# Mutational notes on an antibody Fv against the staphylococcal helicase YoaA

The target is YoaA, a DinG family ATP-dependent helicase from *Staphylococcus*; the sequence shown may be a single domain of it. The binder is an antibody Fv. Residues are numbered sequentially along each chain.

Target sequence: MGMATYAVVDLETTGNQLDFDDIIQIGITFVRNNQIIDTYHSMIRTNLEIPPFIQALTSIEENMLQQAPYFNQVAQEIYDKIKDCIFVAHNVDFDLNFIKKAFKDCNIQYRPKKVIDTLEIFKIAFPTDKSYH

Starting Fv, VH and VL: VH: DVQLQESGPSLVKPSQTLSLTCSVTGDSISGSSWSWIRKFPGNRLEYMGYVFRKGRPAYNPSLKSRISITRDTSKNQYYLDLNSVTTEDTATYYCANSDSDYWGQGTLVTVSA VL: DIVLTQSPATLSVTPGNSVSLSCRASQSISKFLHWYQQKSHESPRLLIKAAKELESGIPSRFSGSGSGTDFTLSINSVETEDFGMYFCQQAYSLPFTFGGGTKLEIK

Co-folded model of the target and the binder:
């Protein structure tokens, strides 16, 4: 039974600042045995104003969020899905810190036992200095 | 603390490509967005574009298809390429983070025959 | 593009006096306006973000106000180190744009 489930998390936010910005979209792909076994996707409502350039970059307009749940309304469902998974993201500190803060604001303490940064997996697999852009 | 440093040629001939590098130290460029801004003679500032934290660029439409902003996270560097330059591209070029609280020192690039 | 008009173009002041610098946007940009200072031979320095938020390390004599189209940078009791150029920048929509600047100089 060495079949770990990986939760590959991708967030969209109103900005880069943990203390001042909110999650507005969460996507999770669950992988086990090199197969996608489940997905989760939700828009997340925020009371923050979203500047038009963020809406353009994310393709998420404010009107798309008006019917979305607040994070606290989906927090327990998301937690139950990922609590026993290996947390995976690109530039993992960004997504991990945002989701940890969102859970903490809902009185849920999320502490994944293993965290994998897909950028670090790339560096391990291709450790040579490359002169490409 | 975070430091940014521009590097590249100070003189470029018309019709050539201007290529600049921003080297970032003191933090990883992953997980944030990074900008190129230029100041023309006469104190006019222009926001050229940036590379988004997930690698997607966003450009000033006035630069059309002439501009490319890319990054290399393994070197902690990001880049500006500006094609088909003219003397009107003579400016001091700055790299900065997207929150604009960290700036490089700037590098003057002159476009002259 | 959103045009930012700064006025006055030049402001002469005796140290110790207070000044206000204006930035007017061609359309509403909500609160998404930044203020920068640039002294000769230096890079721009962020003073205020989001119209009113004083950046860490900036003296409290600087303050910002406004929303929508009309924005003001205020400097209470100008010091000699405050002379230089001041720019506003909108961070509301692409392309981001700068004002033409106000030169603050000694009277």
């Amino acid at each position: 039974m060495g079949m770990a489930t990986y939760a590959v998390v991708d967030l969209e936010t109103t900005g880069n600042q943990l203390d001042f910005d909110d999650i507005i979209q969460i996507g999770i792909t669950f992988v086990r045995n090199n197969q996608i076994i489940d997905t989760y996707h939700s828009m997340i409502r925020t009371n923050l104003e979203i500047p038009p350039f963020i809406q353009a970059l994310t393709s998420i307009e404010e009107n798309m969020l008006q019917q979305a749940p607040y994070f606290n309304q989906v927090a327990q469902e998301i937690y139950d899905k990922i609590k026993d998974c290996i947390f995976v993201a690109h530039n993992v500190d960004f997504d991990l810190n945002f989701i940890k803060k969102a859970f903490k604001d809902c009185n849920i303490q999320y502490r994944p036992k293993k965290v994998i940064d897909t950028l670090e997996i790339f560096k391990i697999a291709f450790p040579t200095d490359k002169s490409y852009h | 603390d975070v430091q940014l440093q521009e590097s590249g040629p100070s003189l470029v001939k018309p019709s050539q490509t201007l290529s600049l590098t921003c080297s970032v130290t003191g933090d990883s460029i992953s997980g944030s967005s990074w900008s190129w801004i230029r100041k023309f003679p006469g104190n006019r500032l222009e926001y050229m574009g940036y590379v988004f934290r997930k690698g997607r660029p966003a450009y000033n439409p006035s630069l059309k298809s002439r501009i490319s902003i890319t990054r290399d996270t393994s070197k902690n560097q990001y880049y500006l390429d500006l094609n088909s330059v003219t003397t009107e591209d003579t400016a001091t070029y700055y790299c900065a983070n997207s929150d604009s609280d960290y700036w490089g020192q700037g590098t003057l690039v002159t476009v002259s025959a | 593009d959103i045009v930012l008009t700064q006025s006055p173009a030049t402001l002469s002041v005796t140290p110790g006096n207070s000044v206000s610098l204006s930035c007017r946007a061609s359309q509403s940009i909500s609160k998404f306006l930044h203020w920068y200072q640039q002294k000769s031979h230096e890079s721009p320095r962020l003073l205020i973000k989001a119209a009113k938020e004083l950046e860490s390390g900036i003296p409290s004599r600087f303050s910002g106000s406004g929303s929508g189209t009309d924005f003001t940078l205020s400097i209470n009791s100008v010091e000699t180190e405050d002379f230089g150029m001041y720019f506003c920048q909108q961070a509301y929509s692409l392309p981001f744009t700068f004002g033409g600047g106000t030169k603050l100089e000694i009277k």

No measured affinities support what follows: structures and binding outcomes alike are computed. Each mutant is compared with the parent, meaning the best design so far.

## The site on the target

In the starting model, VH covers two kinds of surface. K54 forms salt bridges with the target's acidic D10 and E12, and its side chain also hydrogen-bonds to the backbone of L11. Nearby, Y50 and F52 pack on L57, R56 hydrogen-bonds to the L57 backbone, and R53 packs on F94. At the edges, S30 packs on N91 and D99 hydrogen-bonds to Q17.

VL covers a greasy patch. Y92 packs on P52 and pairs backbone to backbone with F53, while L94 and F96 pack on F53. F32 lies against E49 and P51, and S30 hydrogen-bonds to E49.

## VH S33A and VL S30N

With S33A and S30N in place, predicted binding to the target is weaker than for the parent, which stays unchanged. In the parent, VH S33 only grazes N16, whereas VL S30 hydrogen-bonds to E49. The mutant has no reliably modelled interface, so its new contacts cannot be read. Alanine does remove a polar group facing polar N16, which may contribute.

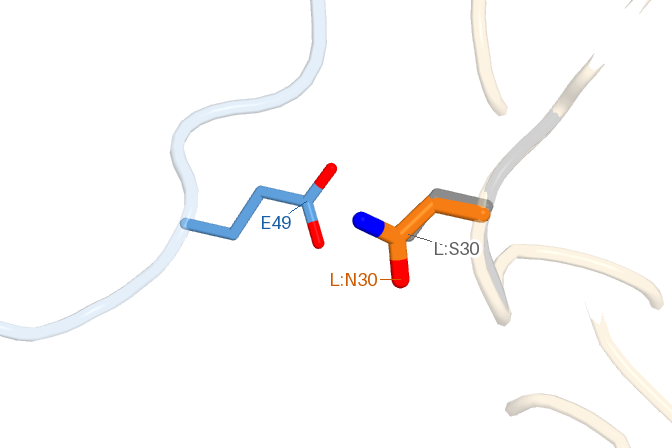
VL S30N beside target E49, with the old side chain gray, the new one orange and target residues blue, laid onto the earlier design's pose. Each close-up shows one of several predicted models, with close polar atoms joined by dashes; some don't hold up in repeat predictions, and the text doesn't count them.

## VH Y50L and VL S30Q

Following Y50L and S30Q, the complex with the target is predicted to be less stable, and the parent is kept. VH Y50 packs on L57, and VL S30 hydrogen-bonds to E49. The model again gives no dependable placement for the mutant. Leucine is still hydrophobic but lacks tyrosine's aromatic ring, a plausible part of the loss.

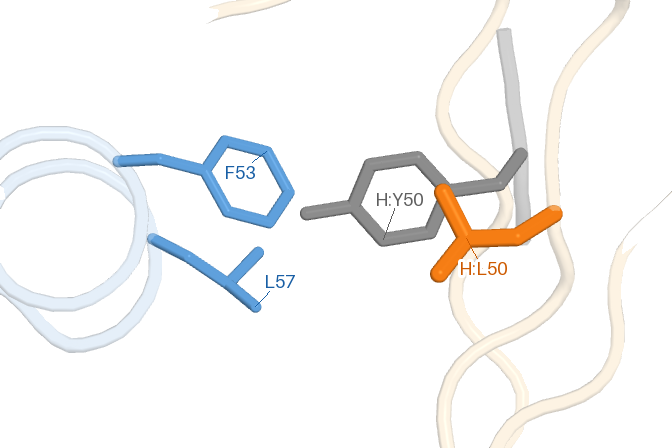
VH Y50L near target residues F53 and L57.

## VH S33D, F52Y and A58L

Following S33D, F52Y and A58L, this binder is predicted to bind the target more strongly, and the mutant becomes the parent. Y52 still packs on L57 and adds a hydrogen bond to E12. L58 packs on L57, which A58 only grazed. D33, like S33, touches N16 lightly. The added polar and hydrophobic contacts probably help, though the three mutations are not separated.

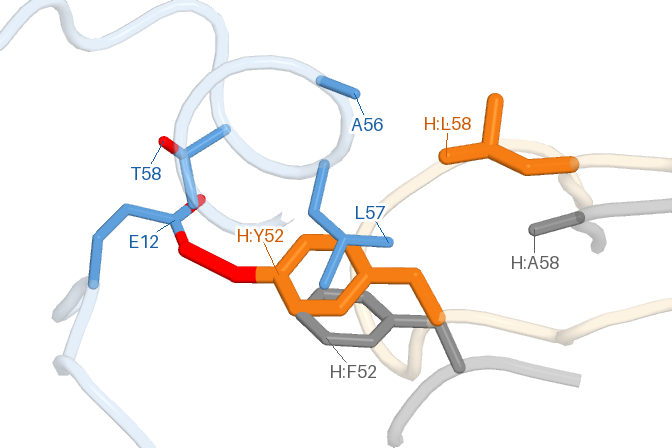
VH F52Y and A58L near target residues E12, A56, L57 and T58.

## VH S32R and S98G

Swapped into the parent, the S32R and S98G pair boosts predicted binding to the target and is carried forward. Neither position explains this directly: S32 brushes N16, R32 brushes F94, and residue 98 has no steady target contact before or after. The gains appear elsewhere, with VH Y50 now packing on F53, VH K54 on E12 and VL Y92 on P51. The effect may therefore be indirect.

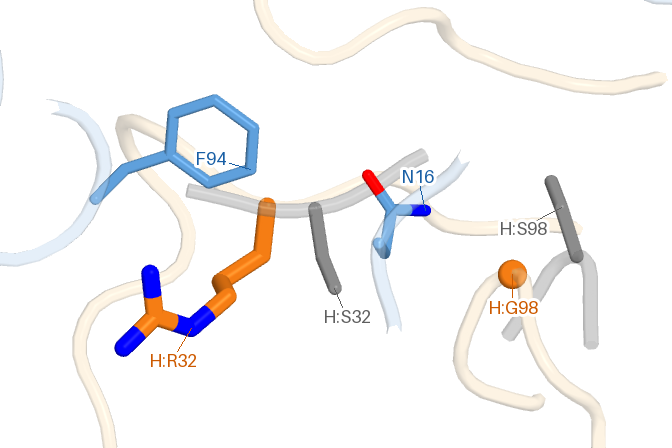
VH S32R and S98G, with target residues N16 and F94.

## VH Y50M, VL S30N and VL S93K

The predicted outcome of Y50M, S30N and S93K for engagement of the target is a large loss, so the parent stands. M50 drops the packing that Y50 made on F53 and L57, and K93 loses the packing of S93 on P52. N30 keeps the hydrogen bond to E49, yet VL F32 no longer packs on E49, and Y92 and L94 lose their contacts with F53. Flexible methionine seems a poor stand-in for the aromatic ring.

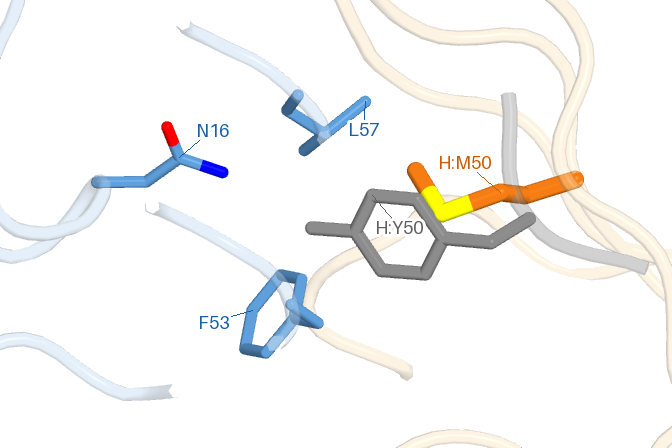
VH Y50M near target residues N16, F53 and L57.

## VH R32L, VH K54T and VL F32H

R32L, K54T and F32H in the binder, when compared with the parent, produce much looser predicted binding, and the parent is retained. R32 merely brushes F94, but K54 carries the salt bridges to D10 and E12, and VL F32 packs on E49 and P51. The mutant's interface is not modelled with confidence. Threonine has no charge to offer the two acids, a likely contributor to the loss.

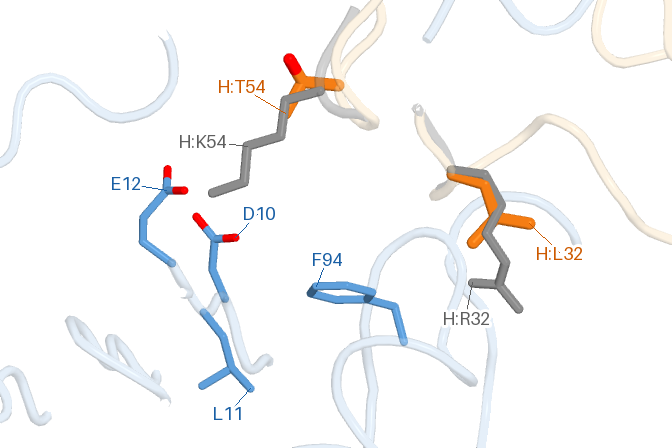
VH K54T and R32L near target residues D10, L11, E12 and F94, laid onto the earlier design's pose.

## VL Y92W and L94F

With Y92W and L94F in place, predicted binding to the target is stronger than for the parent, and this mutant replaces it. W92 keeps the packing on P51 and P52 and the backbone pairing with F53, and it also reaches E49. F94 packs on F53, as L94 did, and VH L58 now packs there too. Larger aromatic surfaces plausibly suit this patch, though the pair is untested separately.

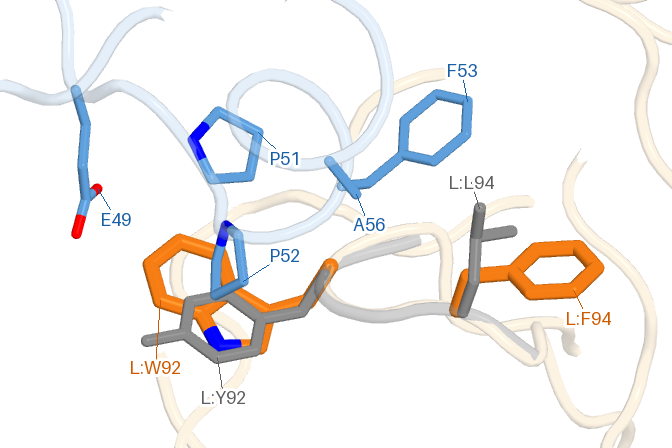
VL Y92W and L94F near target residues E49, P51, P52, F53 and A56.

## VH R32Y and R56K

Following R32Y and R56K, the complex with the target is predicted to be equally stable, and the parent is not replaced. Residue 32 has no steady contact in either version. R56 hydrogen-bonds to the target's A56 backbone and to S59; K56 keeps only the first. Lysine preserves the positive charge, which may be enough here.

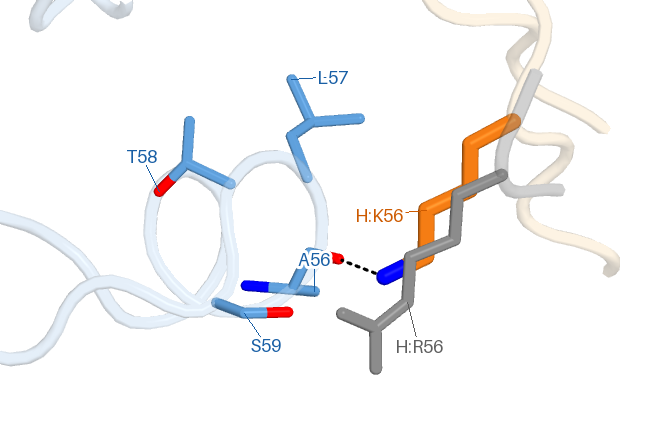
VH R56K near target residues A56, L57, T58 and S59.

## VH Y52R and VL S93G

Following Y52R and S93G, this binder is predicted to bind the target much more weakly, and the parent stays. R52 looks well connected: it forms a salt bridge with E12, hydrogen-bonds to the L57 backbone and still packs on L57. Yet VH Y50 loses its packing on F53, R53 its hydrogen bond to the L11 backbone, and K54 its packing on E12. G93 still brushes F53 but no longer P52. A third positive charge beside R53 and K54 may be unwelcome.

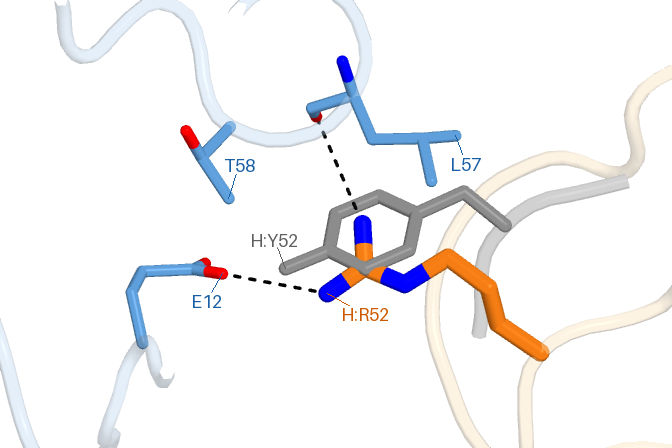
VH Y52R near target residues E12, L57 and T58.

## VH L58V, VL S30D and VL F94L

Swapped into the parent, the L58V, S30D and F94L changes strongly impair predicted binding to the target, so they are not kept. L58 packs on F53, A56 and L57, while V58 only grazes L57. L94 still packs on F53. VH Y50 loses F53 and L57, and R53 exchanges its hydrogen bond to the L11 backbone for others to T13 and N16. D30 sits against E49, where two negative charges probably repel.

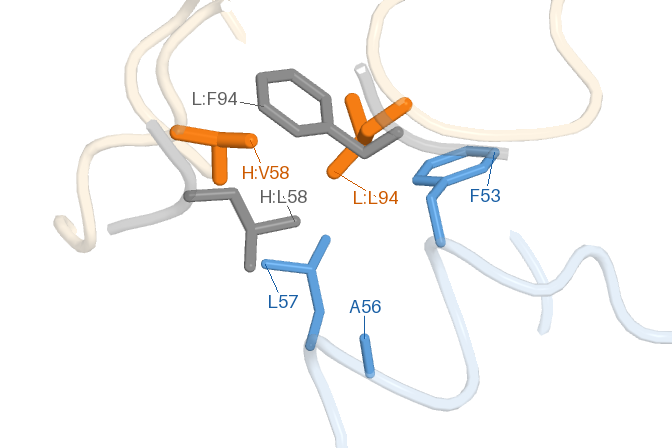
VH L58V and VL F94L near target residues F53, A56 and L57.

## VH P57I and VL F96M

The predicted outcome of P57I and F96M for engagement of the target is an improvement, and the mutant becomes the parent. The contacts do not show why. Residue 57 has no steady target contact as proline or isoleucine, and M96 packs on F53 just as F96 did.

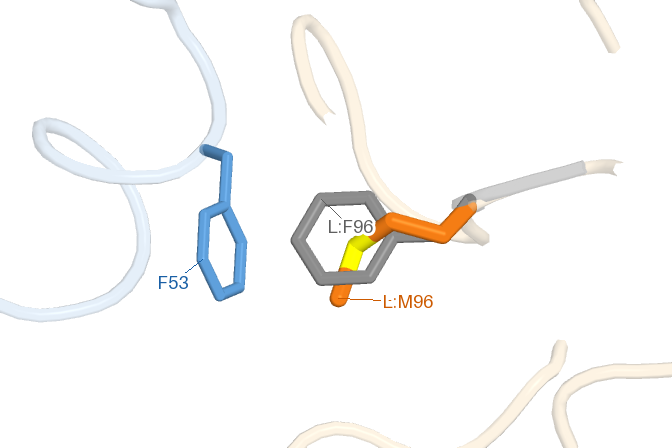
VL F96M near target residue F53.

## VH G31S and R53Y

G31S and R53Y in the binder, when compared with the parent, produce looser predicted binding, and the parent is kept. The backbone of G31 hydrogen-bonds to N91; S31 packs on N91 instead. R53 has a salt bridge with E12, a hydrogen bond to the L11 backbone and packing on F94, all reduced to grazing contacts or lost with Y53. Hydrogen bonds from D33 to N16 and from D99 to Q17 also disappear. Losing the charge opposite E12 is a likely factor.

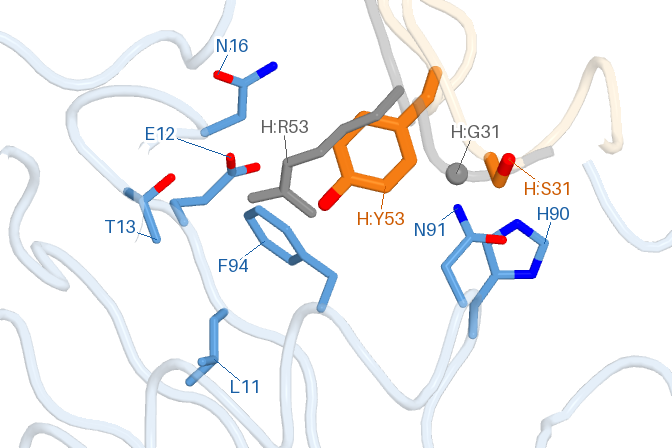
VH R53Y and G31S near target residues L11, E12, T13, N16, H90, N91 and F94.

## VH D101E and VL A91T

With D101E and A91T in place, predicted binding to the target is about the same as for the parent, which remains. E101 gains a hydrogen bond to Q17 that D101 lacks, while residue 91 grazes P51 and F53 in both versions. Why the extra hydrogen bond brings no predicted gain is not apparent from the contacts.

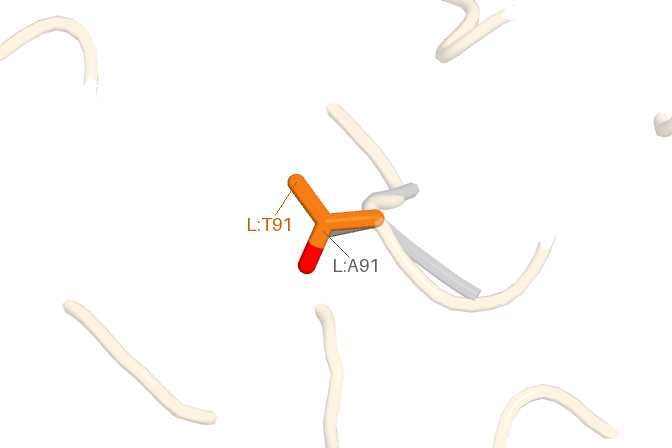
VL A91T, with no target residue close enough to be drawn.

## VH R53H and L58V

Following R53H and L58V, the complex with the target is predicted to be much less stable, and the parent stays. H53 has no steady contact, so the salt bridge to E12, the hydrogen bond to the L11 backbone and the packing on F94 all go. V58 again only grazes L57, and D33 loses its hydrogen bond to N16. Histidine is shorter and less reliably charged than arginine, which may weaken its hold on E12.

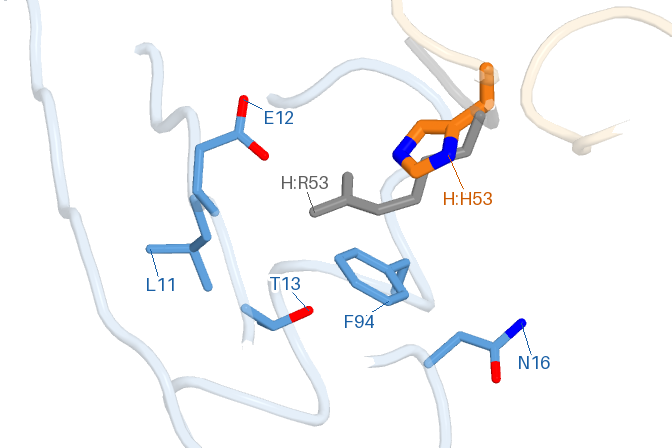
VH R53H near target residues L11, E12, T13, N16 and F94.

## VH D101E and VL E53T

Following D101E and E53T, this binder is predicted to bind the target as strongly as before, and the parent is unchanged. E101 again hydrogen-bonds to Q17. VL residue 53 brushes the target's F20 as either glutamate or threonine, so little contact is at stake there.

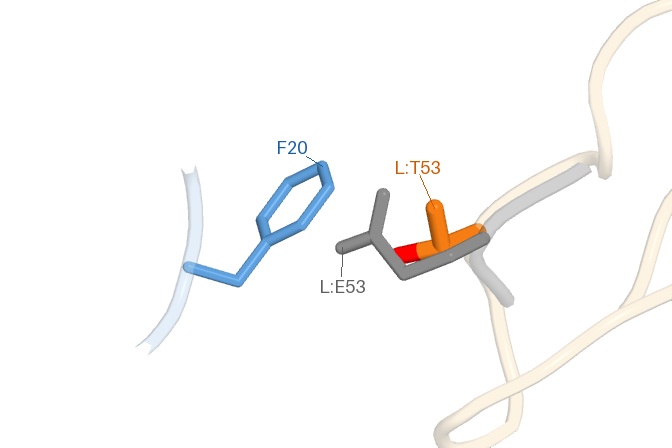
VL E53T near target residue F20.

## The final design

The overall best is the mutant that introduced VH P57I and VL F96M, together with all the mutations carried forward before it. It is predicted to bind far better than the starting Fv, through a confidently modelled interface.

Final Fv, VH and VL: VH: DVQLQESGPSLVKPSQTLSLTCSVTGDSISGRDWSWIRKFPGNRLEYMGYVYRKGRILYNPSLKSRISITRDTSKNQYYLDLNSVTTEDTATYYCANGDSDYWGQGTLVTVSA VL: DIVLTQSPATLSVTPGNSVSLSCRASQSISKFLHWYQQKSHESPRLLIKAAKELESGIPSRFSGSGSGTDFTLSINSVETEDFGMYFCQQAWSFPMTFGGGTKLEIK

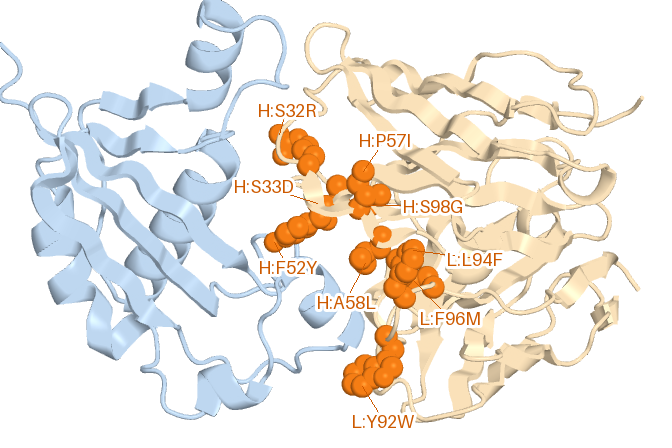
The whole final complex, with the target pale blue, the binder pale orange and the side chains that differ from the start as orange spheres.

## What this target wants from a binder

The predictions favor positive charge opposite D10 and E12. VH K54 and R53 supply it, and every mutant that replaces either one is predicted to be worse, though always with other mutations present. More charge is not automatically better, as Y52R suggests; tyrosine at VH 52 combines packing on L57 with a hydrogen bond to E12.

Around F53, A56 and L57, they favor well-filled hydrophobic contact: tyrosine at VH 50 rather than leucine or methionine, and leucine at VH 58 rather than alanine or valine. On VL, tryptophan at 92 and phenylalanine at 94 suit the proline and F53 patch, while methionine is acceptable at 96. None of these preferences is isolated from accompanying mutations.

Near E49, VL S30 is best left alone: asparagine, glutamine and aspartate all appear only in weaker mutants, and aspartate adds a like charge. VH 56 appears to accept lysine for arginine, and VH 101 accepts glutamate without predicted benefit. The main things to avoid are losing the charges that face D10 and E12, shrinking the side chains that cover F53 and L57, and placing negative charge beside E49.